User: The target is a tetratricopeptide repeat protein from Staphylococcus aureus.

Target sequence: NIYNKLIRDDMTSGNYDNAQNIVKQTINKNYADDQTYYLSGMIMATINSKSEGMTEWERGLRMFPKSGLLNFELAIANRSLNDDEKALKYVRKALNTDPKNTDYINLEKELTKSNESKNK

Starting minibinder: MLEKLYRLADEFKALDARFEAASPEDKPALRREVIAKFRELSPEFYKIEFAREDGDGDDEGSRNVDSDEFLYIRTLRYEFFFFYEKYQREARR

Folding the sequences together gives this model.
């Protein structure tokens, strides 16, 4: 998706306002995919708030419920909020889509170790 | 490659500490410095993260960070989102 590449290019250059404009155009033209909402939430977390970014990722999941990208990002976000139970739920959804992804596997492993400690 | 990311992260932490220790008179200028540093830092996270997330034929990224380091970097970014949100909330008053 050429729009997603342009959005990423702006984000790695710090041009977050322009990146957000391209997200808006991508959605308006019906070219948005799960990566579009992933990037949109990251922009919002960067220039607005983490909470608004998480809301955008949840919106993307309603459109693309099997997205590994969106589920993985929400897993990390919930871990950062110390909600390991939700984090584990999200990363397991990501694993349902991409069970070979080493990053998803690693995060689930870390969360499982944390839950075992808390259970005792 | 990661040296720039970690240097900027350390600089942000130092500015945050200066902000916390500053007099009320000095805090507005320091807040602007912290926000500017965060905007310098955040693209460095995204360069690494987007390189790892590109599995569709884009090979510009570095894939030489291992999974443990990648997960640490993602976690570290959220720590900085939390610090930045603090500064944003105060600015909205």
């Amino acid at each position: 998706n050429i729009y997603n590449k342009l959005i990423r290019d702006d984000m790695t250059s710090g041009n977050y306002d322009n990146a957000q404009n391209i997200v808006k155009q991508t959605i308006n033209k019906n070219y948005a995919d799960d990566q579009t909402y992933y990037l949109s939430g990251m922009i919002m977390a960067t220039i607005n708030s983490k909470s608004e970014g998480m809301t955008e990722w949840e919106r993307g999941l309603r459109m693309f419920p099997k997205s590994g990208l969106l589920n993985f990002e929400l897993a990390i976000a919930n871990r950062s909020l110390n909600d390991d139970e939700k984090a584990l739920k999200y990363v397991r959804k990501a694993l349902n889509t991409d069970p070979k992804n080493t990053d998803y596997i690693n995060l689930e492993k870390e969360l499982t170790k944390s839950n075992e400690s808390k259970n005792k | 490659m990661l040296e720039k990311l970690y240097r900027l992260a350390d600089e942000f932490k130092a500015l945050d500490a200066r902000f916390e220790a500053a007099s009320p008179e000095d805090k507005p200028a320091l807040r602007r410095e912290v926000i500017a540093k965060f905007r310098e830092l955040s693209p460095e996270f995204y360069k690494i993260e987007f390189a790892r997330e590109d599995g569709d034929g884009d090979d510009e990224g570095s894939r030489n960070v291992d999974s443990d380091e990648f997960l640490y970097i993602r976690t570290l970014r959220y720590e900085f989102f939390f610090f930045y949100e603090k500064y944003q909330r105060e600015a909205r008053r």

Expert: All structures and binding effects discussed here are computed, not measured.

User: What do the binder mutations R52→K, S67→A, F81→I and Q88→M do?

Expert: They are predicted to weaken binding. A67 cannot make serine's hydrogen bonds to target D103 and N106, and M88 loses the bond to target I47's backbone. These losses may matter most, since K52 keeps the salt bridge to target D103 and I81 still meets target A45.

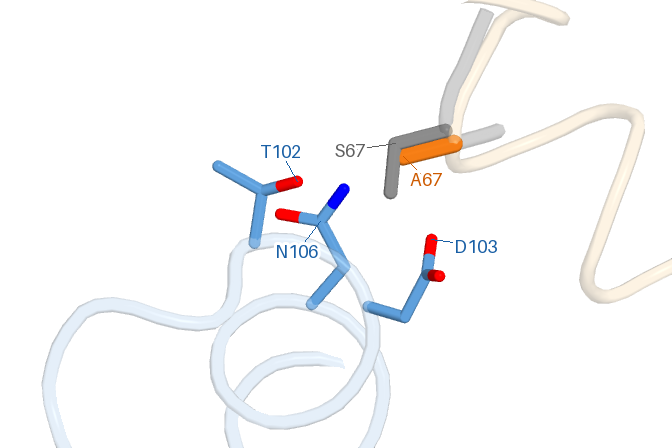
S67→A beside target T102, D103 and N106, with the old side chain gray, the new orange and target residues blue. In every panel, a dashed line is a polar contact in that particular model; a bond that most other predictions lack is treated as absent in the text.

User: What about R39→S, F50→W, F70→E and E85→D?

Expert: This candidate is predicted to be damaging. W50 keeps phenylalanine's contacts and adds target Y38. However, E70 gives up packing against target F72 and puts a negative charge near target D103, a plausible source of repulsion.

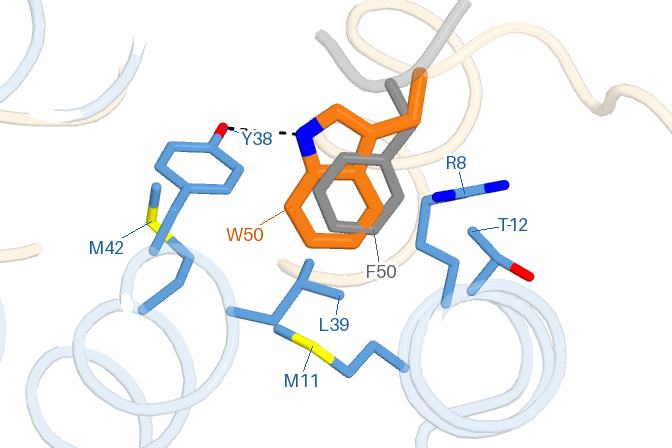
F50→W among target R8, M11, Y38 and M42.

User: And S42→F, Y46→L, E49→W and T75→Q?

Expert: Weaker binding is predicted. Binder positions 42 and 46 lose their hydroxyls and their hydrogen bonds to target Y16 and T46, respectively. New packing by binder F42, W49 and Q75 apparently fails to compensate.

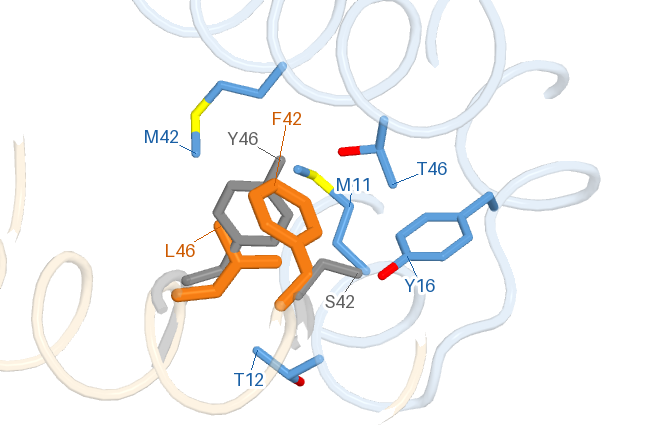
Y46→L and S42→F near target M11, Y16, M42 and T46.

User: How do L71→I and Y78→S fare?

Expert: They are predicted to strengthen binding, and this candidate becomes the parent sequence. The tyrosine lies against target W57, I76 and A77, whereas serine hydrogen-bonds to target K50 and S80. I71 trades target F72 for D103. Binder T75 also gains a bond to target R79, so the smaller residue at 78 may let the helix settle better.

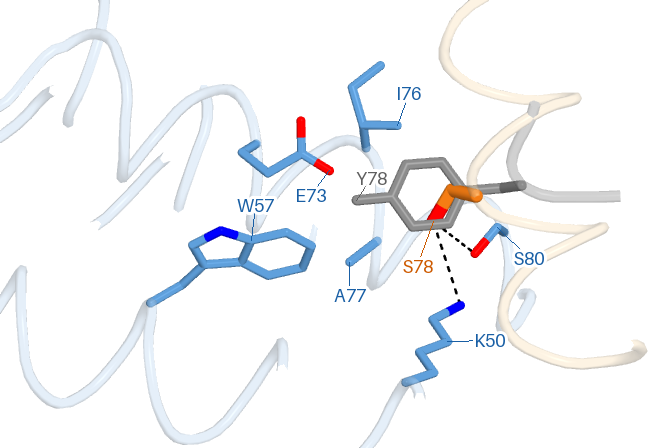
Y78→S near target K50, W57, I76 and S80.

User: What follows from R52→Y, D54→E, S78→I and Q88→G?

Expert: Binding is predicted to weaken sharply. Binder positions 52 and 54 lose their salt bridges to target D103 and R8, and G88 loses the bond to target I47. I78 exchanges serine's hydrogen bonds for nonpolar contact with target W57, I76 and A77. Any of these polar losses could contribute.

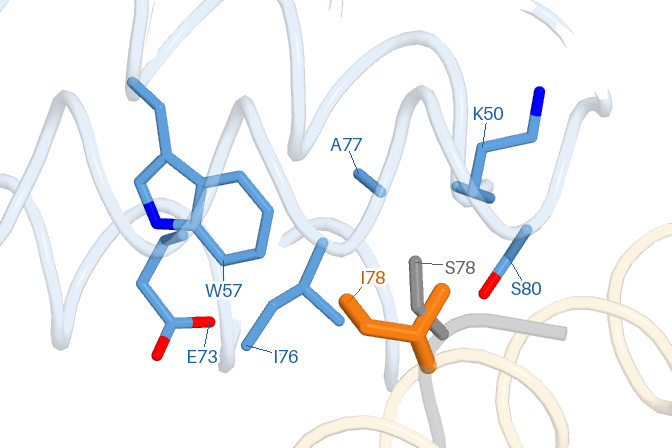
S78→I near target K50, W57, I76 and A77.

User: What about S42→A with P43→A?

Expert: The pair is predicted to be advantageous and joins the parent sequence. A42 gives up a hydrogen bond to target Y16, but the backbones of binder A43 and R39 now bond to that tyrosine. Removing a proline from the second helix may let its backbone fit this surface better.

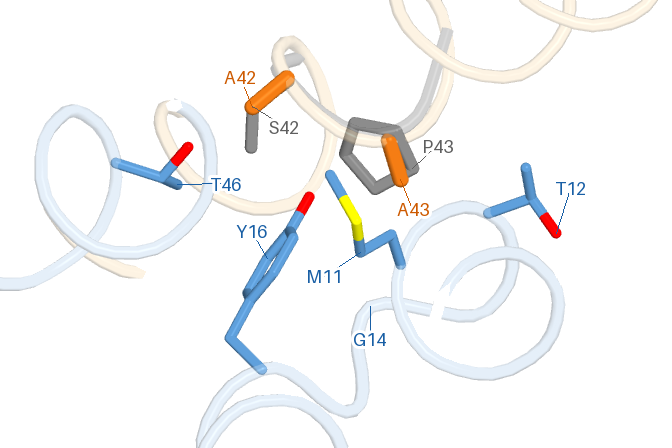
P43→A and S42→A beside target T12, Y16 and T46.

User: And I35→T, A51→K, F82→D and Y87→V?

Expert: Stronger binding is predicted, and all four carry forward. Where binder F82 touches only target L81, aspartate keeps that contact and adds a salt bridge to target K50 and a hydrogen bond to target S80. The other mutated positions make no lasting contact, so D82 is the likeliest contributor, though it is not tested alone.

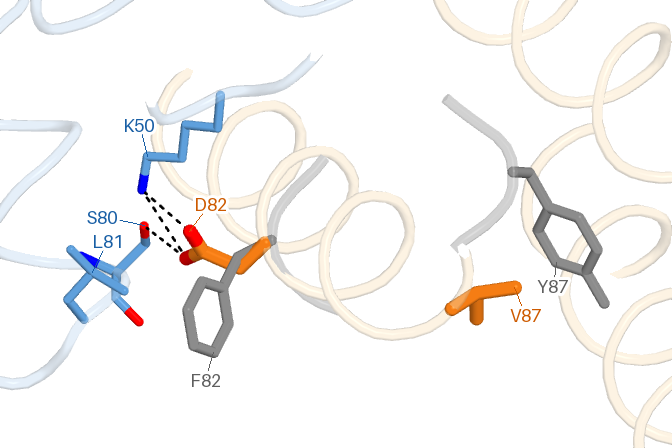
F82→D and Y87→V with target K50, S80 and L81.

User: What happens with R39→V, K47→D, S67→K and R74→M?

Expert: They are predicted to be severely damaging. No reliable bound arrangement emerges, so the new contacts are unknown. In the parent sequence, R39 bonds to target Y16, K47 rests on target T12, S67 bonds to target D103 and N106, and R74 pairs with target E73, which uncharged methionine cannot do.

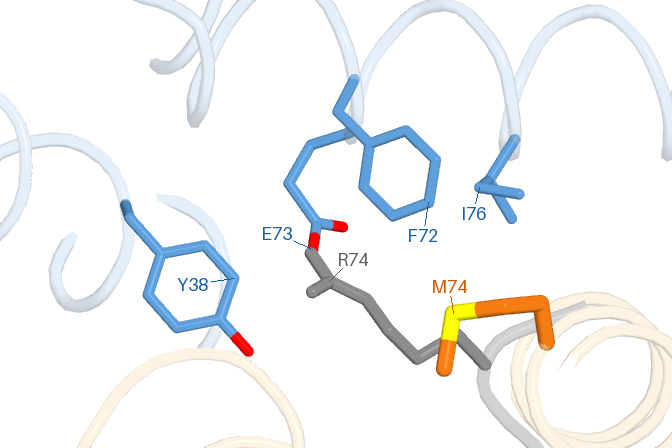
R74→M with target Y38, F72, E73 and I76.

User: How about R31→F, F70→Y, R74→K and Q88→V?

Expert: This candidate is predicted to strengthen binding and becomes the parent sequence. Y70 retains contact with target F72 and D103, while K74 preserves the bonds to target Y38 and E73. F31 and V88 contribute little or no contact. Binder R92 gains a salt bridge to target E52 as binder D54 loses one to target R8, so the contacts do not clearly explain the gain.

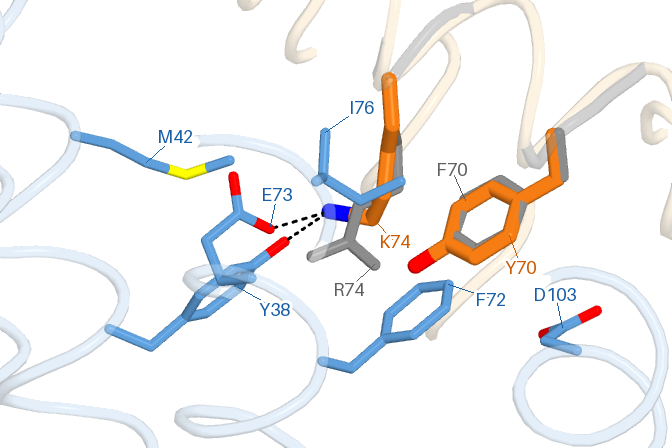
R74→K and F70→Y near target Y38, F72, E73 and D103.

User: What do A43→E, K47→N, K74→I and T75→Y do?

Expert: Much weaker binding is predicted, and the binder cannot be placed with confidence. Isoleucine cannot reproduce lysine's salt bridge to target E73, and tyrosine may be too bulky where binder T75 bonds to target R79. Both explanations are inferences from the parent sequence's contacts.

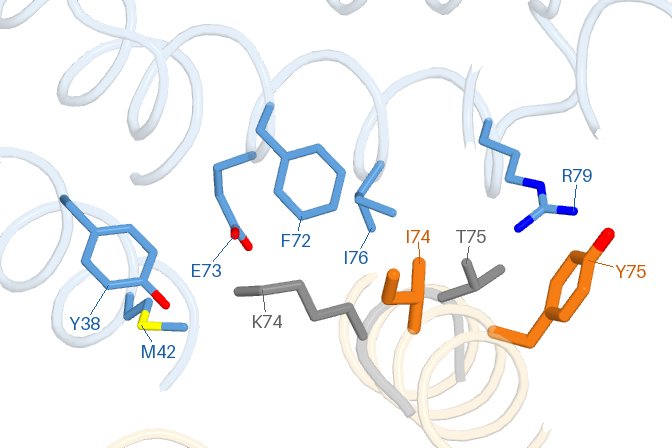
K74→I and T75→Y, overlaid on the parent sequence's pose, near target Y38, E73 and R79.

User: And E69→A, Y72→K, F81→L and D82→F?

Expert: These are predicted to be damaging. Binder positions 69 and 72 make no steady contact, and leucine at 81 keeps phenylalanine's partners. Restoring F82 removes the salt bridge to target K50 and the hydrogen bond to target S80, supporting the value of aspartate there.

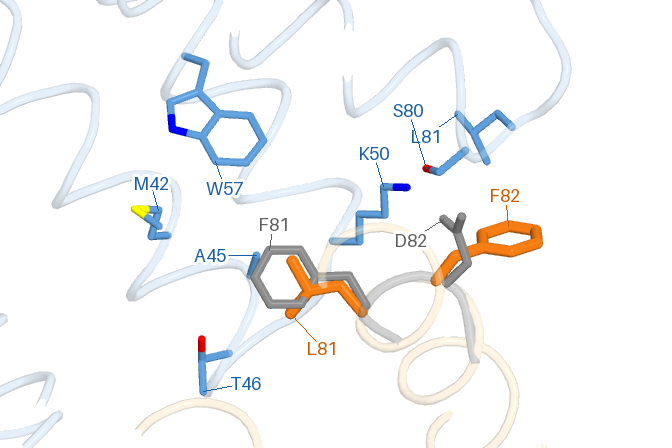
F81→L and D82→F near target A45, K50, S80 and L81.

User: What about Y70→F, I71→L, K74→R and S78→N?

Expert: They are predicted to be tolerated, with no clear gain, so the parent sequence stays. R74 keeps lysine's partners, and L71 picks up target F72 as F70 loses it. N78 replaces serine's hydrogen bonds with one to target E73, suggesting that another compact polar residue can serve here.

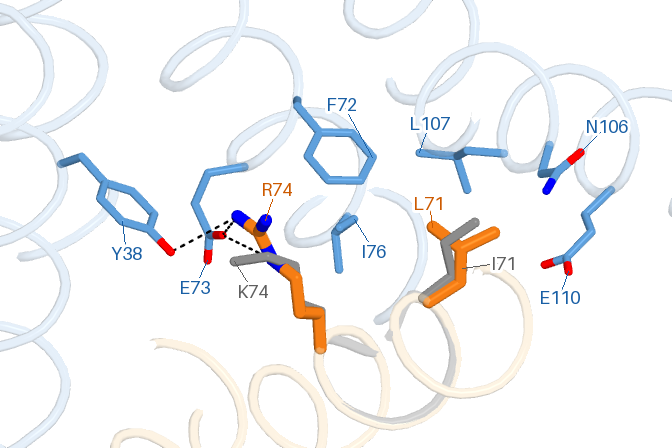
I71→L and K74→R near target F72, E73, N106 and L107.

User: How do S67→N, S78→H, E79→A and E85→P fare?

Expert: Binding is predicted to weaken. N67 bonds to target T102 instead of D103 and N106, and H78 to target E73 instead of K50 and S80. A79 changes little. P85 loses glutamate's hydrogen bonds to target K50 and S51 and may distort the third helix.

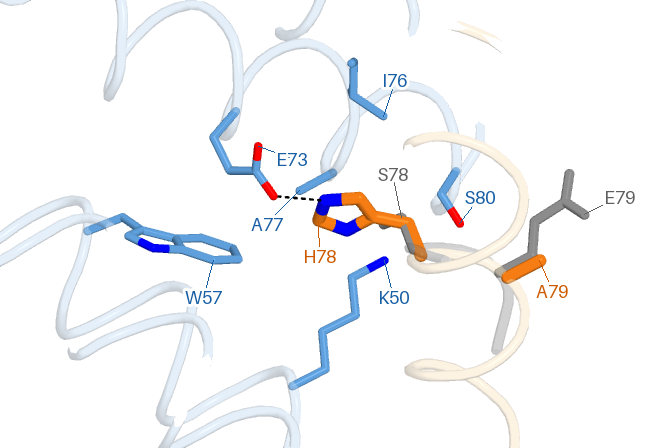
S78→H and E79→A near target K50, W57, E73 and S80.

User: What comes of A43→F, K47→W, K74→T and D82→V?

Expert: The set is predicted to be highly damaging. T74 touches target I76 but loses target Y38, F72 and E73, and V82 cannot form a salt bridge to target K50. F43 and W47 both lie against target T12, while the binder's backbone bonds to target Y16 disappear.

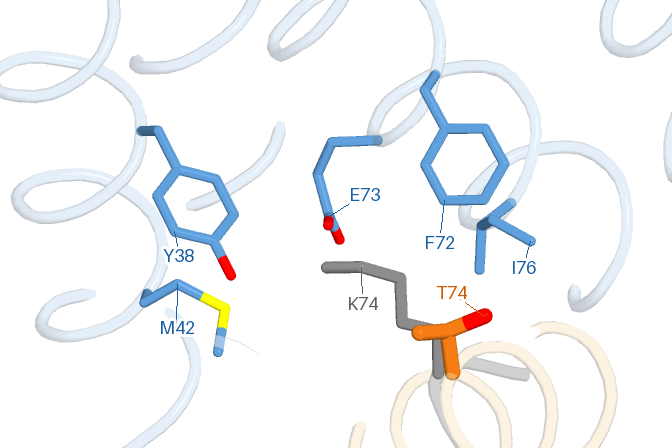
K74→T beside target Y38, F72, E73 and I76.

User: And F38→S, K47→R, Y84→F and E85→Y?

Expert: They are predicted to weaken binding. S38 loses packing against target T46, while R47 and F84 only graze the target. Y85 still meets target S49 but lacks the hydrogen bonds to target K50 and S51, which seem to suit glutamate's carboxylate.

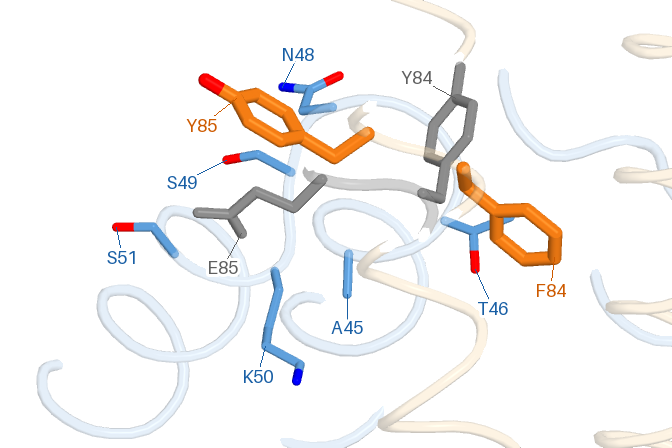
E85→Y and Y84→F near target T46, S49, K50 and S51.

User: What about R52→K, R77→K, Y84→P and E85→N?

Expert: A large weakening is predicted. K52 keeps its salt bridge, but K77 loses the one to target E73, and the shorter N85 loses target K50 and S51. Proline at 84 may disturb the helix, which could explain why binder D82 also loses contacts.

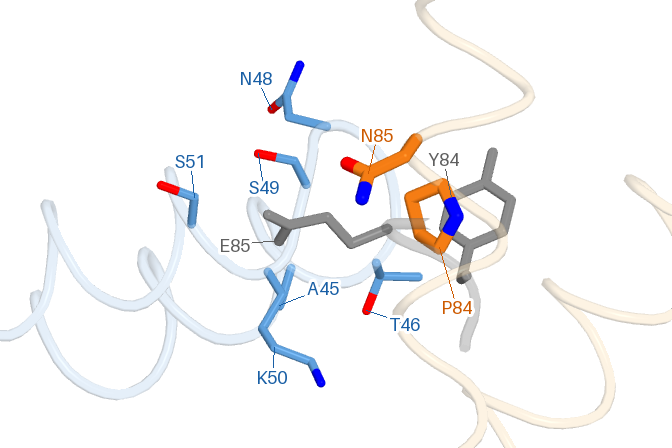
E85→N and Y84→P near target T46, N48, K50 and S51.

User: What do K47→T, F50→D, S78→E and E85→H do?

Expert: This candidate is predicted to be damaging. D50 and E78 form salt bridges to target R8 and K50, but phenylalanine's packing against target M11, L39 and M42 is gone. H85 bonds to the backbone of target A45 and T46 instead of K50 and S51. New charge pairs apparently do not offset these changes.

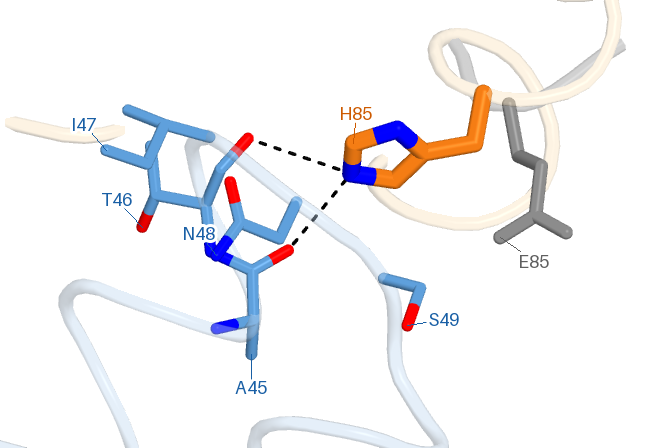
E85→H near target A45, T46 and N48, with the old binder overlaid on the new pose.

User: Which design is best overall?

Expert: It is the current parent sequence, predicted to bind far better than the start, with a confidently modelled interface. It carries R31→F, I35→T, S42→A, P43→A, A51→K, F70→Y, L71→I, R74→K, Y78→S, F82→D, Y87→V and Q88→V.

Final sequence: MLEKLYRLADEFKALDARFEAASPEDKPALFREVTAKFRELAAEFYKIEFKREDGDGDDEGSRNVDSDEYIYIKTLRSEFFDFYEKVVREARR

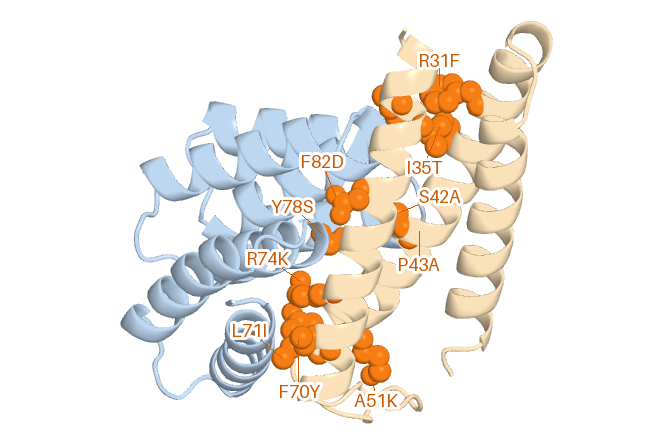
The final complex, with the target pale blue, the binder pale orange and side chains that differ from the start as orange spheres.

User: What does this target want from a binder?

Expert: Because the mutations come in groups, preferences at single positions are inferred. On the binder's second helix, the predictions favor aromatic Y46 and F50 over target M11 and M42, with alanines at 42 and 43 near target Y16.

On the third helix, they favor S67 bonding to target D103 and N106, an aromatic residue at 70, and isoleucine or leucine at 71. Target E73 is best matched by lysine or arginine at binder position 74 and arginine at 77. Around target K50, S51 and S80, the preferred binder residues are a compact, neutral polar one at 78, aspartate at 82 and glutamate at 85.

The predictions disfavor acidic residues at binder positions 50 and 70, loss of charge at 74 or 82, bulky or hydrophobic residues at 78, and proline within the contacting helices.